# Reshaping a minibinder for Immunity protein 8

The target is Immunity protein 8, from Pseudomonadota bacteria. The site of interest spans several strands and their neighbouring loops, mixing acidic side chains with aromatic rings and arginines.

Target sequence, possibly one domain of the protein: MYAVVKAISNDEFDPKTFAPENPSCFYLTLRIRIGLSETSGADDFEVCVCTPQWLEQTTFEPRWGRHLLIVREFSWSSIEQRIRDYVAECDGNDWQAIANKLSKVFAWEFEDYQP

Starting 78-residue minibinder: SRLREKLSPAERRVYDRLVELFEENEPDIGSYDDFLRVFRAFHAVVVAEVGAEELSDKERYRATRRIVASLEQRRALR

Computed backbone of the complex, before any changes:
């Protein structure tokens, strides 16, 4: 089974219109809808895209760097392609196996969910 | 873009409660681990206080996570 990206979004604005004043210093959160290619369903995953310069300017205490996509400069096409390429590498026998692989890079919405 | 406009009436009550919690606590969210700490704490309040008759446990969980992430982004924009 193979995962595909079904949508990439941000709830506050359209990320395709994001135009940071400094392409080498920015922070952009993305919501990624990922599901099986043969179904209409998807789960939400998140990643924070940022630059080394943004991290240097905003990190004053130690913090863990989980679920970051670090890029040298802003390029929507490059960011989108990198996300799609990784999602395509995440195969498995069922959705749970795929979601576990995705969760090593992306923050999975149900990682803490307990019914 | 405004997330509240995309939400159902029941989800908007969750949204409004979470705005109050952000205003009352002004959480410092600089990492994913900070986000999880805030999300877990605020989700517990939502479970106890908001929408049990209208939203399932899973729906409140998903809504809370989405809304906390949205409010964090807005504060990060100054």
């Amino acid at each position: 089974m193979y995962a595909v990206v079904k949508a990439i979004s941000n709830d506050e604005f359209d990320p395709k219109t994001f135009a940071p004043e400094n392409p080498s210093c920015f922070y952009l959160t993305l919501r990624i809808r990922i599901g099986l290619s043969e179904t209409s369903g998807a789960d939400d995953f998140e990643v924070c895209v940022c630059t080394p310069q943004w991290l240097e300017q905003t990190t004053f205490e130690p913090r863990w760097g989980r679920h970051l996509l670090i890029v040298r400069e802003f390029s929507w096409s490059s960011i989108e392609q990198r996300i799609r390429d990784y999602v395509a590498e995440c195969d498995g026998n069922d959705w749970q196996a795929i979601a576990n692989k995705l969760s090593k890079v992306f923050a999975w919405e149900f990682e803490d969910y307990q019914p | 873009s405004r997330l509240r406009e995309k939400l159902s009436p029941a989800e908007r009550r969750v949204y409004d409660r979470l705005v109050e919690l952000f205003e009352e606590n002004e959480p410092d969210i600089g990492s994913y681990d900070d986000f999880l700490r805030v999300f877990r704490a605020f989700h517990a309040v939502v479970v106890a206080e908001v929408g049990a008759e209208e939203l399932s446990d899973k729906e409140r969980y998903r809504a809370t996570r989405r809304i906390v992430a949205s409010l964090e982004q807005r504060r990060a924009l100054r």

Every structure and outcome here is a model's prediction, untested at the bench.

Each candidate makes one or more swaps in the binder and is compared with the baseline, the best design so far.

## Tyrosine 32 to proline, lysine 58 to arginine

Q: In binder helix 3, Tyr32 rests against target Arg66, His67, Ala107 and Glu111, hydrogen-bonding to the last. In helix 4, Lys58 lies against target Phe110 and Tyr113. Is binding preserved after both swaps?

A: Preserved and improved, the model predicts, so this becomes the baseline. Pro32 sits against target Trp64 and Arg66, while Arg58 keeps the lysine's partners. Neither swap can be credited separately.

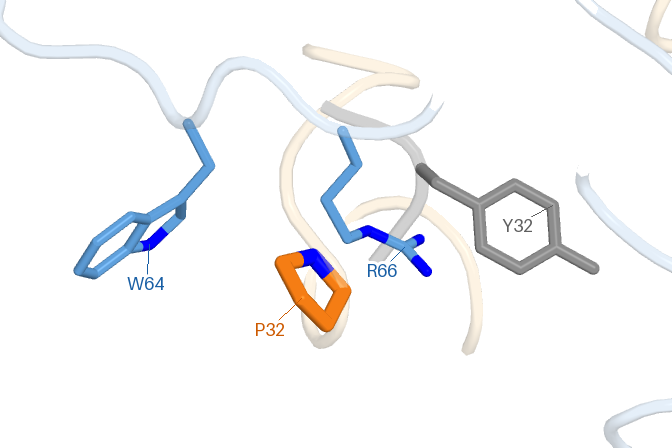
Tyrosine 32 to proline beside target Trp64 and Arg66, with the old binder overlaid on the new pose (old side chain gray, new orange, target blue). Dashes in these pictures mark polar contacts in a single prediction; the text counts only contacts that most of the models share.

## Tyrosine 61 to phenylalanine

Q: In binder helix 4, Tyr61 nestles against target Phe110, Asp112 and Tyr113, hydrogen-bonding to the backbone of the latter two. How does phenylalanine compare?

A: Its predicted affinity falls short of the baseline. The ring keeps the same neighbours, so the missing hydroxyl and its hydrogen bonds are the likely cost here.

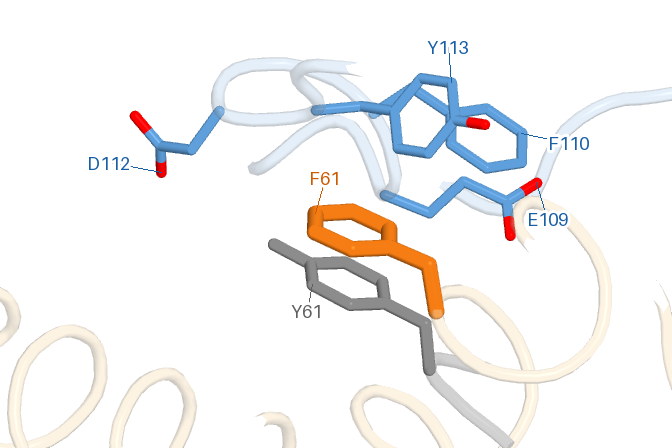
Tyrosine 61 to phenylalanine among target Glu109, Phe110, Asp112 and Tyr113.

## Tyrosine 15 to valine, tyrosine 61 to glutamate

Q: Binder Tyr15, in helix 2, grazes target Glu12, while Tyr61 engages target Phe110, Asp112 and Tyr113. Do these swaps favour or disfavour binding?

A: They strongly disfavour predicted binding, and no reliable pose emerges. Trading a ring for a negative charge beside an acidic loop is a plausible cause, though the valine may contribute.

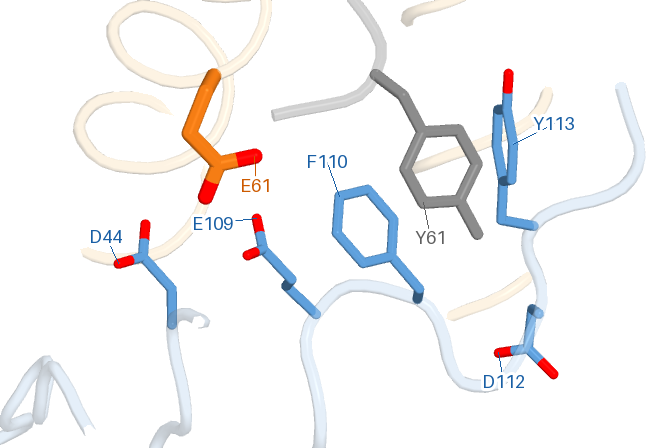
Tyrosine 61 to glutamate, overlaid on the baseline pose near target Phe110, Asp112 and Tyr113.

## Serine 1 to tyrosine, isoleucine 29 to tryptophan

Q: Both sit in binder loops, Ser1 brushing target Asp11, Glu12 and Phe13, and Ile29 brushing target Arg66. Could larger rings boost binding?

A: No, predicted binding drops sharply. Tyr1 only skims target Glu12, and Trp29 finds no lasting partner. Helix 4 loses some packing, but the local contacts don't explain so large a decline.

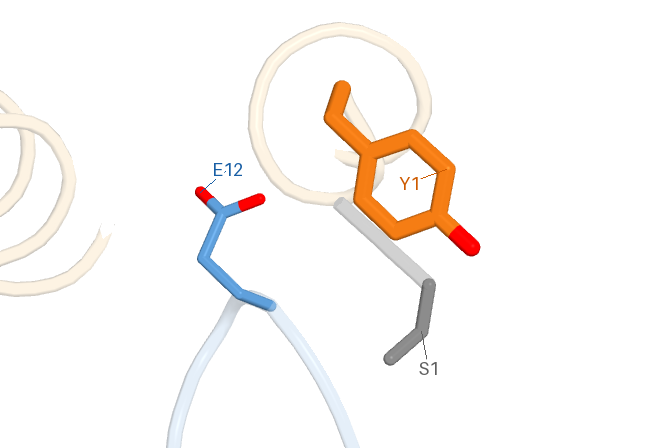
Serine 1 to tyrosine near target Glu12, with the old binder overlaid on the new pose.

## Glutamate 72 to arginine

Q: Binder Glu72, in helix 4, leans on target Tyr27 and hydrogen-bonds to it. Would skipping this swap mean missing a better binder?

A: No, predicted binding declines. Arg72 keeps both interactions, but binder Arg65 loses its packing against target Glu46. The added positive charge may unsettle that neighbour.

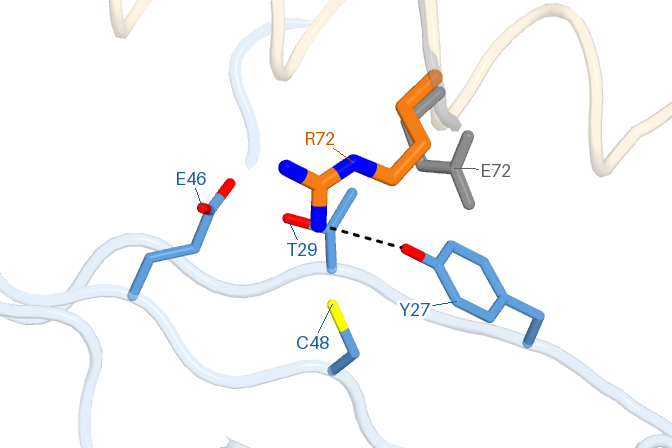
Glutamate 72 to arginine beside target Tyr27, Thr29 and Glu46.

## Arginine 62 to phenylalanine

Q: Binder Arg62, in helix 4, forms salt bridges with target Asp44 and Glu109. What does phenylalanine do to binding?

A: It severely impairs modelled binding. The ring settles against target Glu109 and Phe110, but packing apparently cannot replace charge pairing in this acidic patch.

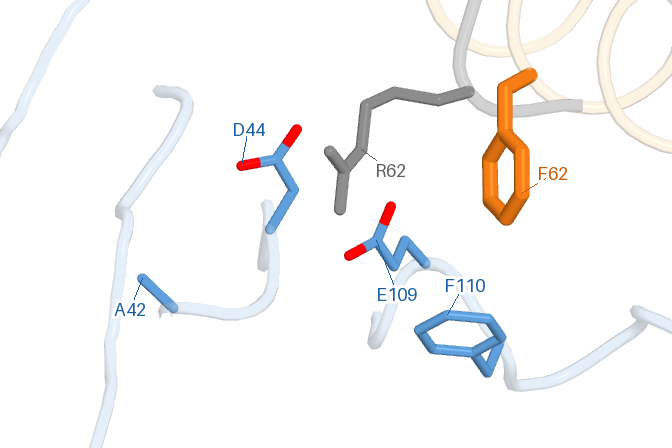
Arginine 62 to phenylalanine near target Asp44, Glu109 and Phe110.

## Glutamate 72 to leucine

Q: Binder Glu72 offers target Tyr27 both packing and a hydrogen bond. Is binding preserved with leucine?

A: No, it is predicted to fall steeply. Leu72 makes no stable contact with the target. Since arginine costs less, this position probably suits a long side chain with a polar tip.

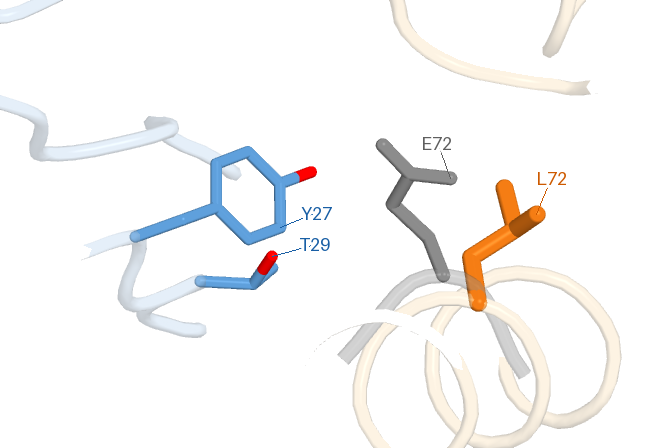
Glutamate 72 to leucine beside target Tyr27 and Thr29.

## Glutamine 73 to methionine

Q: In binder helix 4, Gln73 hydrogen-bonds to target Asn10, Thr29 and the backbone of Tyr27 and Thr29, and touches Glu12 and Phe13. How does methionine measure up?

A: It trails the baseline in predicted affinity. Met73 lies against target Glu12 and Thr29 without those hydrogen bonds, which likely accounts for the gap.

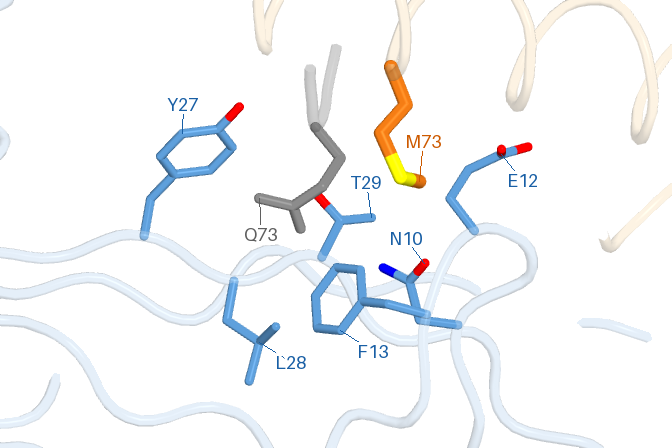
Glutamine 73 to methionine among target Asn10, Glu12, Tyr27 and Thr29.

## Glycine 30 to tyrosine, arginine 66 to tyrosine

Q: The backbone of binder loop residue Gly30 hydrogen-bonds to target Arg66. The binder's own Arg66, in helix 4, pairs with target Asp11 and rests against the like-charged Arg31. Do two tyrosines favour binding?

A: They heavily disfavour it in the model, which cannot place the binder confidently. A lost salt bridge or a less flexible loop could be responsible.

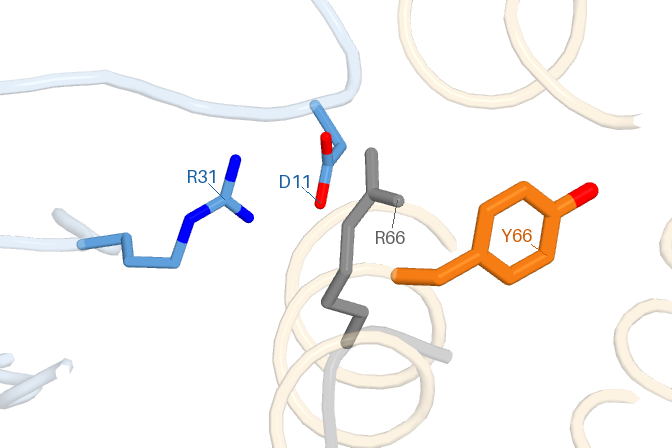
Arginine 66 to tyrosine, overlaid on the baseline pose near target Asp11 and Arg31.

## Serine 1 to histidine, aspartate 28 to glutamine, glycine 30 to tryptophan, arginine 65 to lysine

Q: In the binder's loops, Ser1 skims the target around Glu12, Asp28 skims target Arg63, and Gly30 bonds to target Arg66. Arg65, in helix 4, forms salt bridges with target Glu46 and Glu111. Could these swaps strengthen binding?

A: No, much weaker binding is expected. The new loop residues hold no steady contacts, and Lys65 merely grazes target Trp108, Glu109 and Glu111. Lysine may lack the reach for arginine's bridges, though its effect isn't isolated.

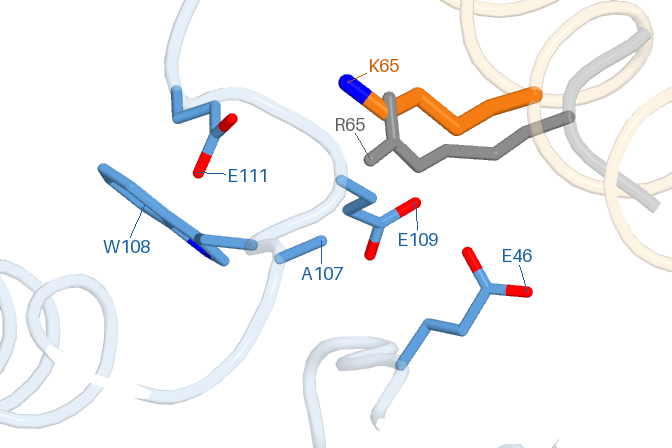
Arginine 65 to lysine near target Glu46, Trp108, Glu109 and Glu111.

## Arginine 66 to alanine, glutamate 72 to aspartate

Q: Binder Arg66 pairs with target Asp11, and binder Glu72 bonds to target Tyr27. Would dropping this candidate cost us a better binder?

A: No, predicted binding is far poorer, with no trustworthy pose. Both side chains get shorter and may no longer reach their partners.

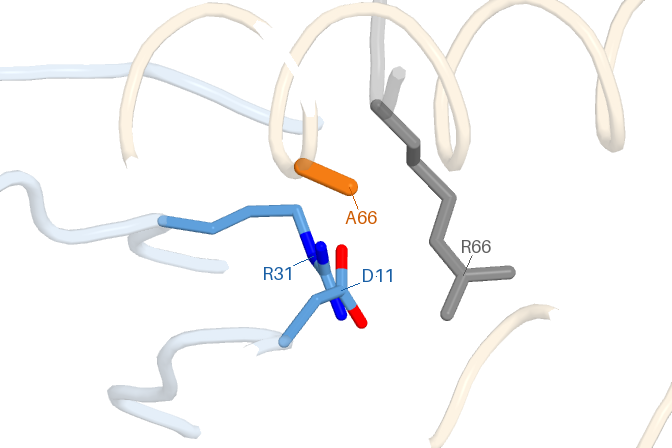
Arginine 66 to alanine, overlaid on the baseline pose beside target Asp11 and Arg31.

## Leucine 3 to arginine, leucine 77 to valine

Q: In binder helix 1, Leu3 touches target Asp11, and its backbone bonds to that residue and Glu12. Leu77, in helix 4, meets target Phe13. What do these swaps do?

A: They greatly impair computed binding and leave the pose uncertain. Either leucine may supply packing that its replacement cannot.

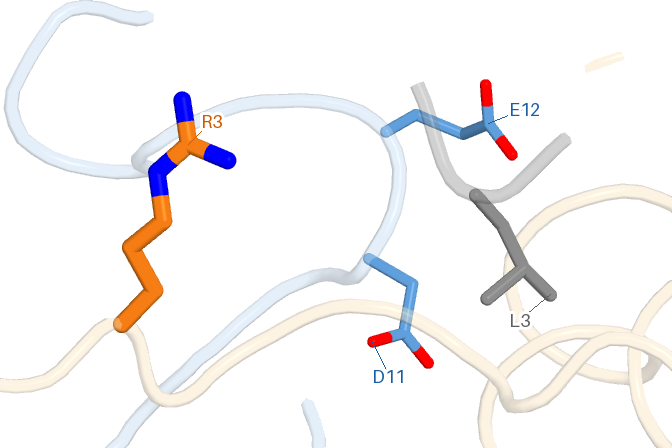
Leucine 3 to arginine, overlaid on the baseline pose near target Asp11 and Glu12.

## Alanine 69 to arginine

Q: Binder Ala69, in helix 4, scarcely reaches target Thr29 and Glu46. Does binding survive a much longer side chain?

A: It survives and is predicted to improve, making this the new baseline. Arg69 lies against target Glu46 and forms a salt bridge with it. The gain probably comes from reaching an acid that alanine leaves largely unused.

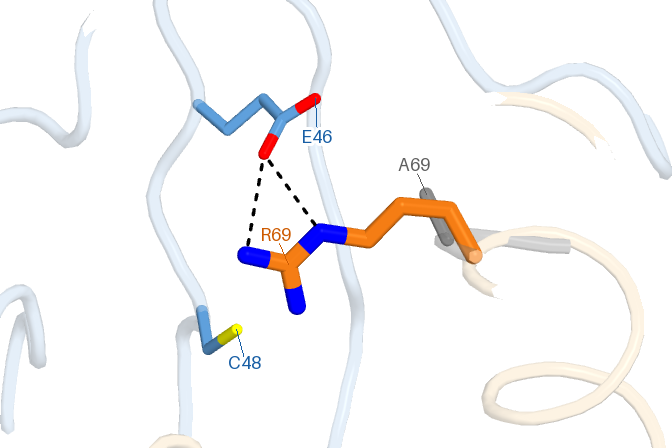
Alanine 69 to arginine beside target Glu46 and Cys48.

## Arginine 4 to tyrosine, glutamine 73 to glutamate

Q: Binder Arg4, in helix 1, has no regular partner, while Gln73 bonds to target Asn10, Tyr27 and Thr29. How does this candidate compare?

A: Its predicted affinity is below the baseline's. Tyr4 stays unengaged, and Glu73 only brushes target Asn10, Glu12 and Thr29. Losing glutamine's hydrogen-bond donor may hurt in this setting, though the tyrosine could also matter.

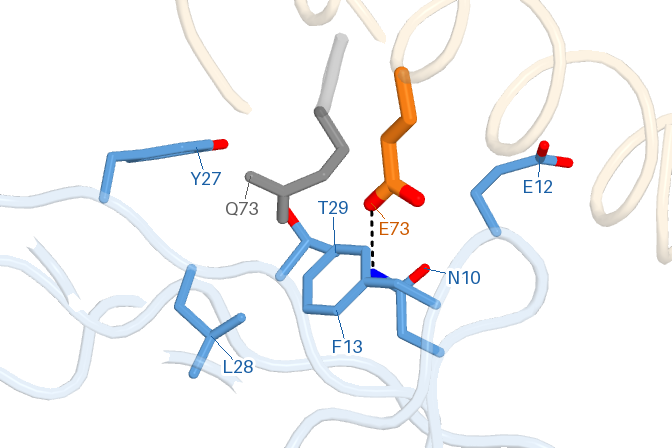
Glutamine 73 to glutamate among target Asn10, Glu12, Tyr27 and Thr29.

## Leucine 3 to isoleucine, aspartate 34 to leucine, aspartate 57 to glutamate, tyrosine 61 to histidine

Q: Binder Leu3 touches target Asp11, and Asp34 in helix 3 pairs with target Arg63. In helix 4, Asp57 grazes target Tyr113, and Tyr61 sits against target Phe110, Asp112 and Tyr113. Does this set help or hinder binding?

A: It is predicted to hinder it greatly. Ile3 retains target Asp11 and Glu57 reaches target Tyr113, but Leu34 loses the salt bridge and His61 makes only glancing contact. Those losses probably dominate.

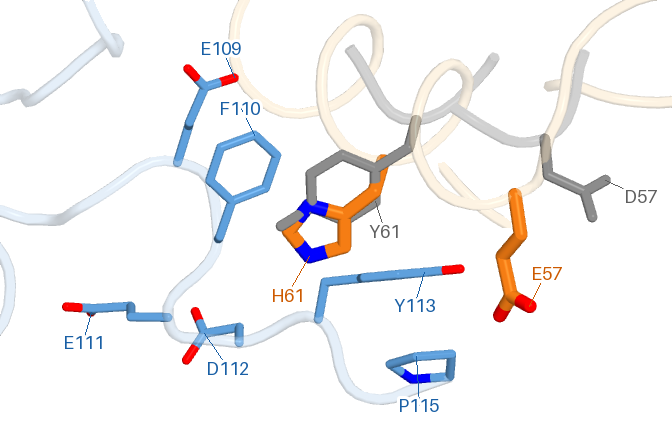
Tyrosine 61 to histidine and aspartate 57 to glutamate near target Phe110, Asp112 and Tyr113.

## Lysine 6 to histidine, serine 31 to glutamine

Q: Binder Lys6, in helix 1, forms a salt bridge with target Asp11, and loop residue Ser31 touches target Arg63. Could this pair boost binding?

A: No, the model expects a reduction. Gln31 keeps its partner, but His6 disengages, the pose shifts, and binder Asp34 loses its bridge to target Arg63. The lost charge pairs are a plausible cause.

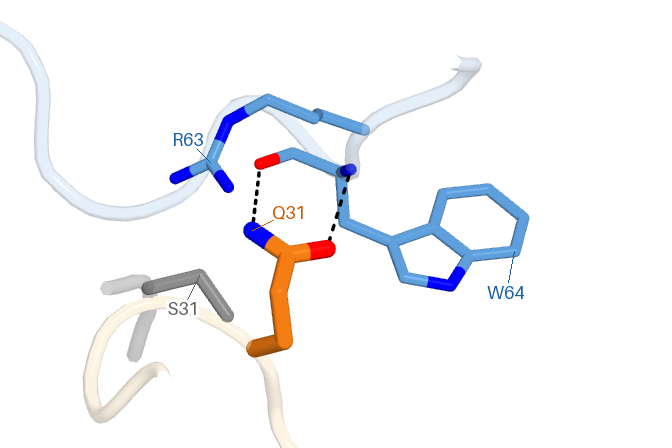
Serine 31 to glutamine near target Arg63 and Trp64, with the old binder overlaid on the new pose.

## Glycine 30 to serine, aspartate 33 to serine, leucine 36 to valine, arginine 66 to lysine

Q: Binder Gly30 skims target Tyr27, Trp54 and Arg63. In helix 3, Asp33 rests on target Trp64, and Leu36 grazes target Arg66 and Glu111. Binder Arg66 pairs with target Asp11. Would passing over this candidate forfeit an improvement?

A: No, predicted binding declines sharply. Neither serine holds a contact, Val36 just reaches target Asp112, and Lys66 bridges to target Asp44 in a shifted pose. Binder Lys6 also lets go of target Asp11, so leaving that acid unpaired may be costly.

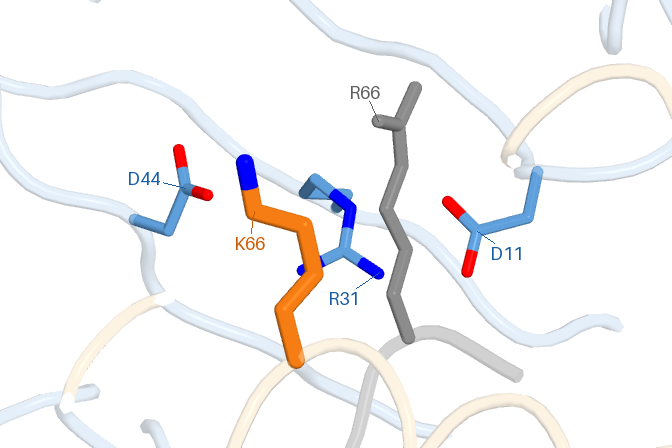
Arginine 66 to lysine among target Asp11, Arg31 and Asp44.

## Leucine 36 to aspartate, tyrosine 61 to phenylalanine, glutamate 72 to arginine, glutamine 73 to glutamate

Q: Binder Leu36 brushes target Arg66 and Glu111, and Tyr61 now bonds to the backbone of target Glu109 and Asp112. Binder Glu72 and Gln73 both contact target Tyr27 and Thr29. What does this combination do?

A: It enhances predicted binding and becomes the baseline. Asp36 forms a salt bridge with target Arg66, and Arg72 forms one with target Glu46. Phe61 keeps the ring packing, while Glu73 hydrogen-bonds to target Asn10 and Thr29.

The swaps at 61, 72 and 73 all appear in earlier, poorer candidates, so context seems to matter. Binder Arg69 and Arg72 may together offset Glu73's charge near target Glu46, or Asp36 may outweigh the other swaps' costs.

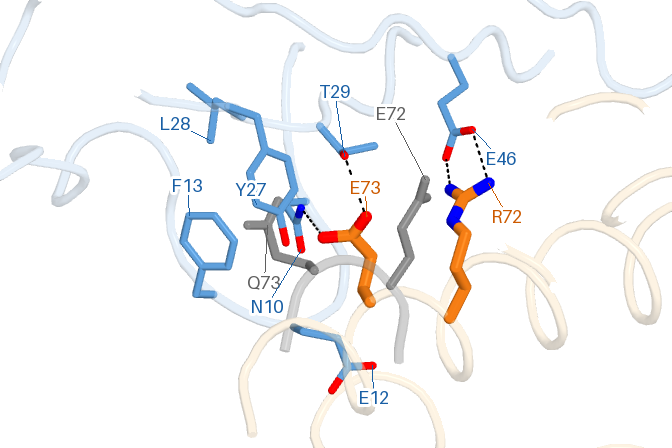
Glutamine 73 to glutamate and glutamate 72 to arginine near target Asn10, Tyr27, Thr29 and Glu46.

## What this target wants from a binder

That last candidate is the best overall, with far better predicted binding than the start. It carries Pro32, Asp36, Arg58, Phe61, Arg69, Arg72 and Glu73.

Final sequence: SRLREKLSPAERRVYDRLVELFEENEPDIGSPDDFDRVFRAFHAVVVAEVGAEELSDRERFRATRRIVRSLRERRALR

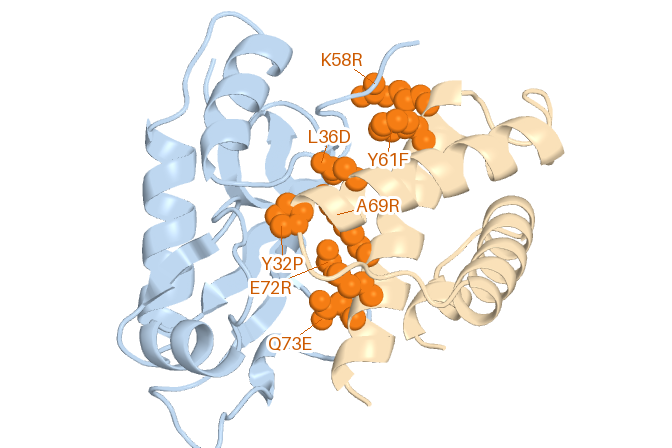
The final complex, with the target pale blue, the binder pale orange and side chains changed from the start as orange spheres.

The predictions favour an arginine-rich helix 4 facing the target's acids. Binder Arg62 pairs with target Asp43 and Glu109, Arg65 with target Asp112, Arg66 with target Asp11, and Arg69 and Arg72 with target Glu46. Only Arg69 is shown to help as a single swap.

They also favour tyrosine or phenylalanine at binder position 61, against target Phe110 and Tyr113, and long polar side chains at 72 and 73, best chosen together. In helix 3 the charges reverse, with binder Asp33 and Asp36 meeting target Arg66. Binder Leu3 and Lys6 remain against target Asp11, and Leu77 against target Phe13.

The predictions argue against hydrophobic replacements at binder positions 62, 72 and 73. Candidates that replace binder Arg65 or Arg66, even with lysine, or put large rings at loop positions 29 or 30 also fare much worse, although those swaps always come with others.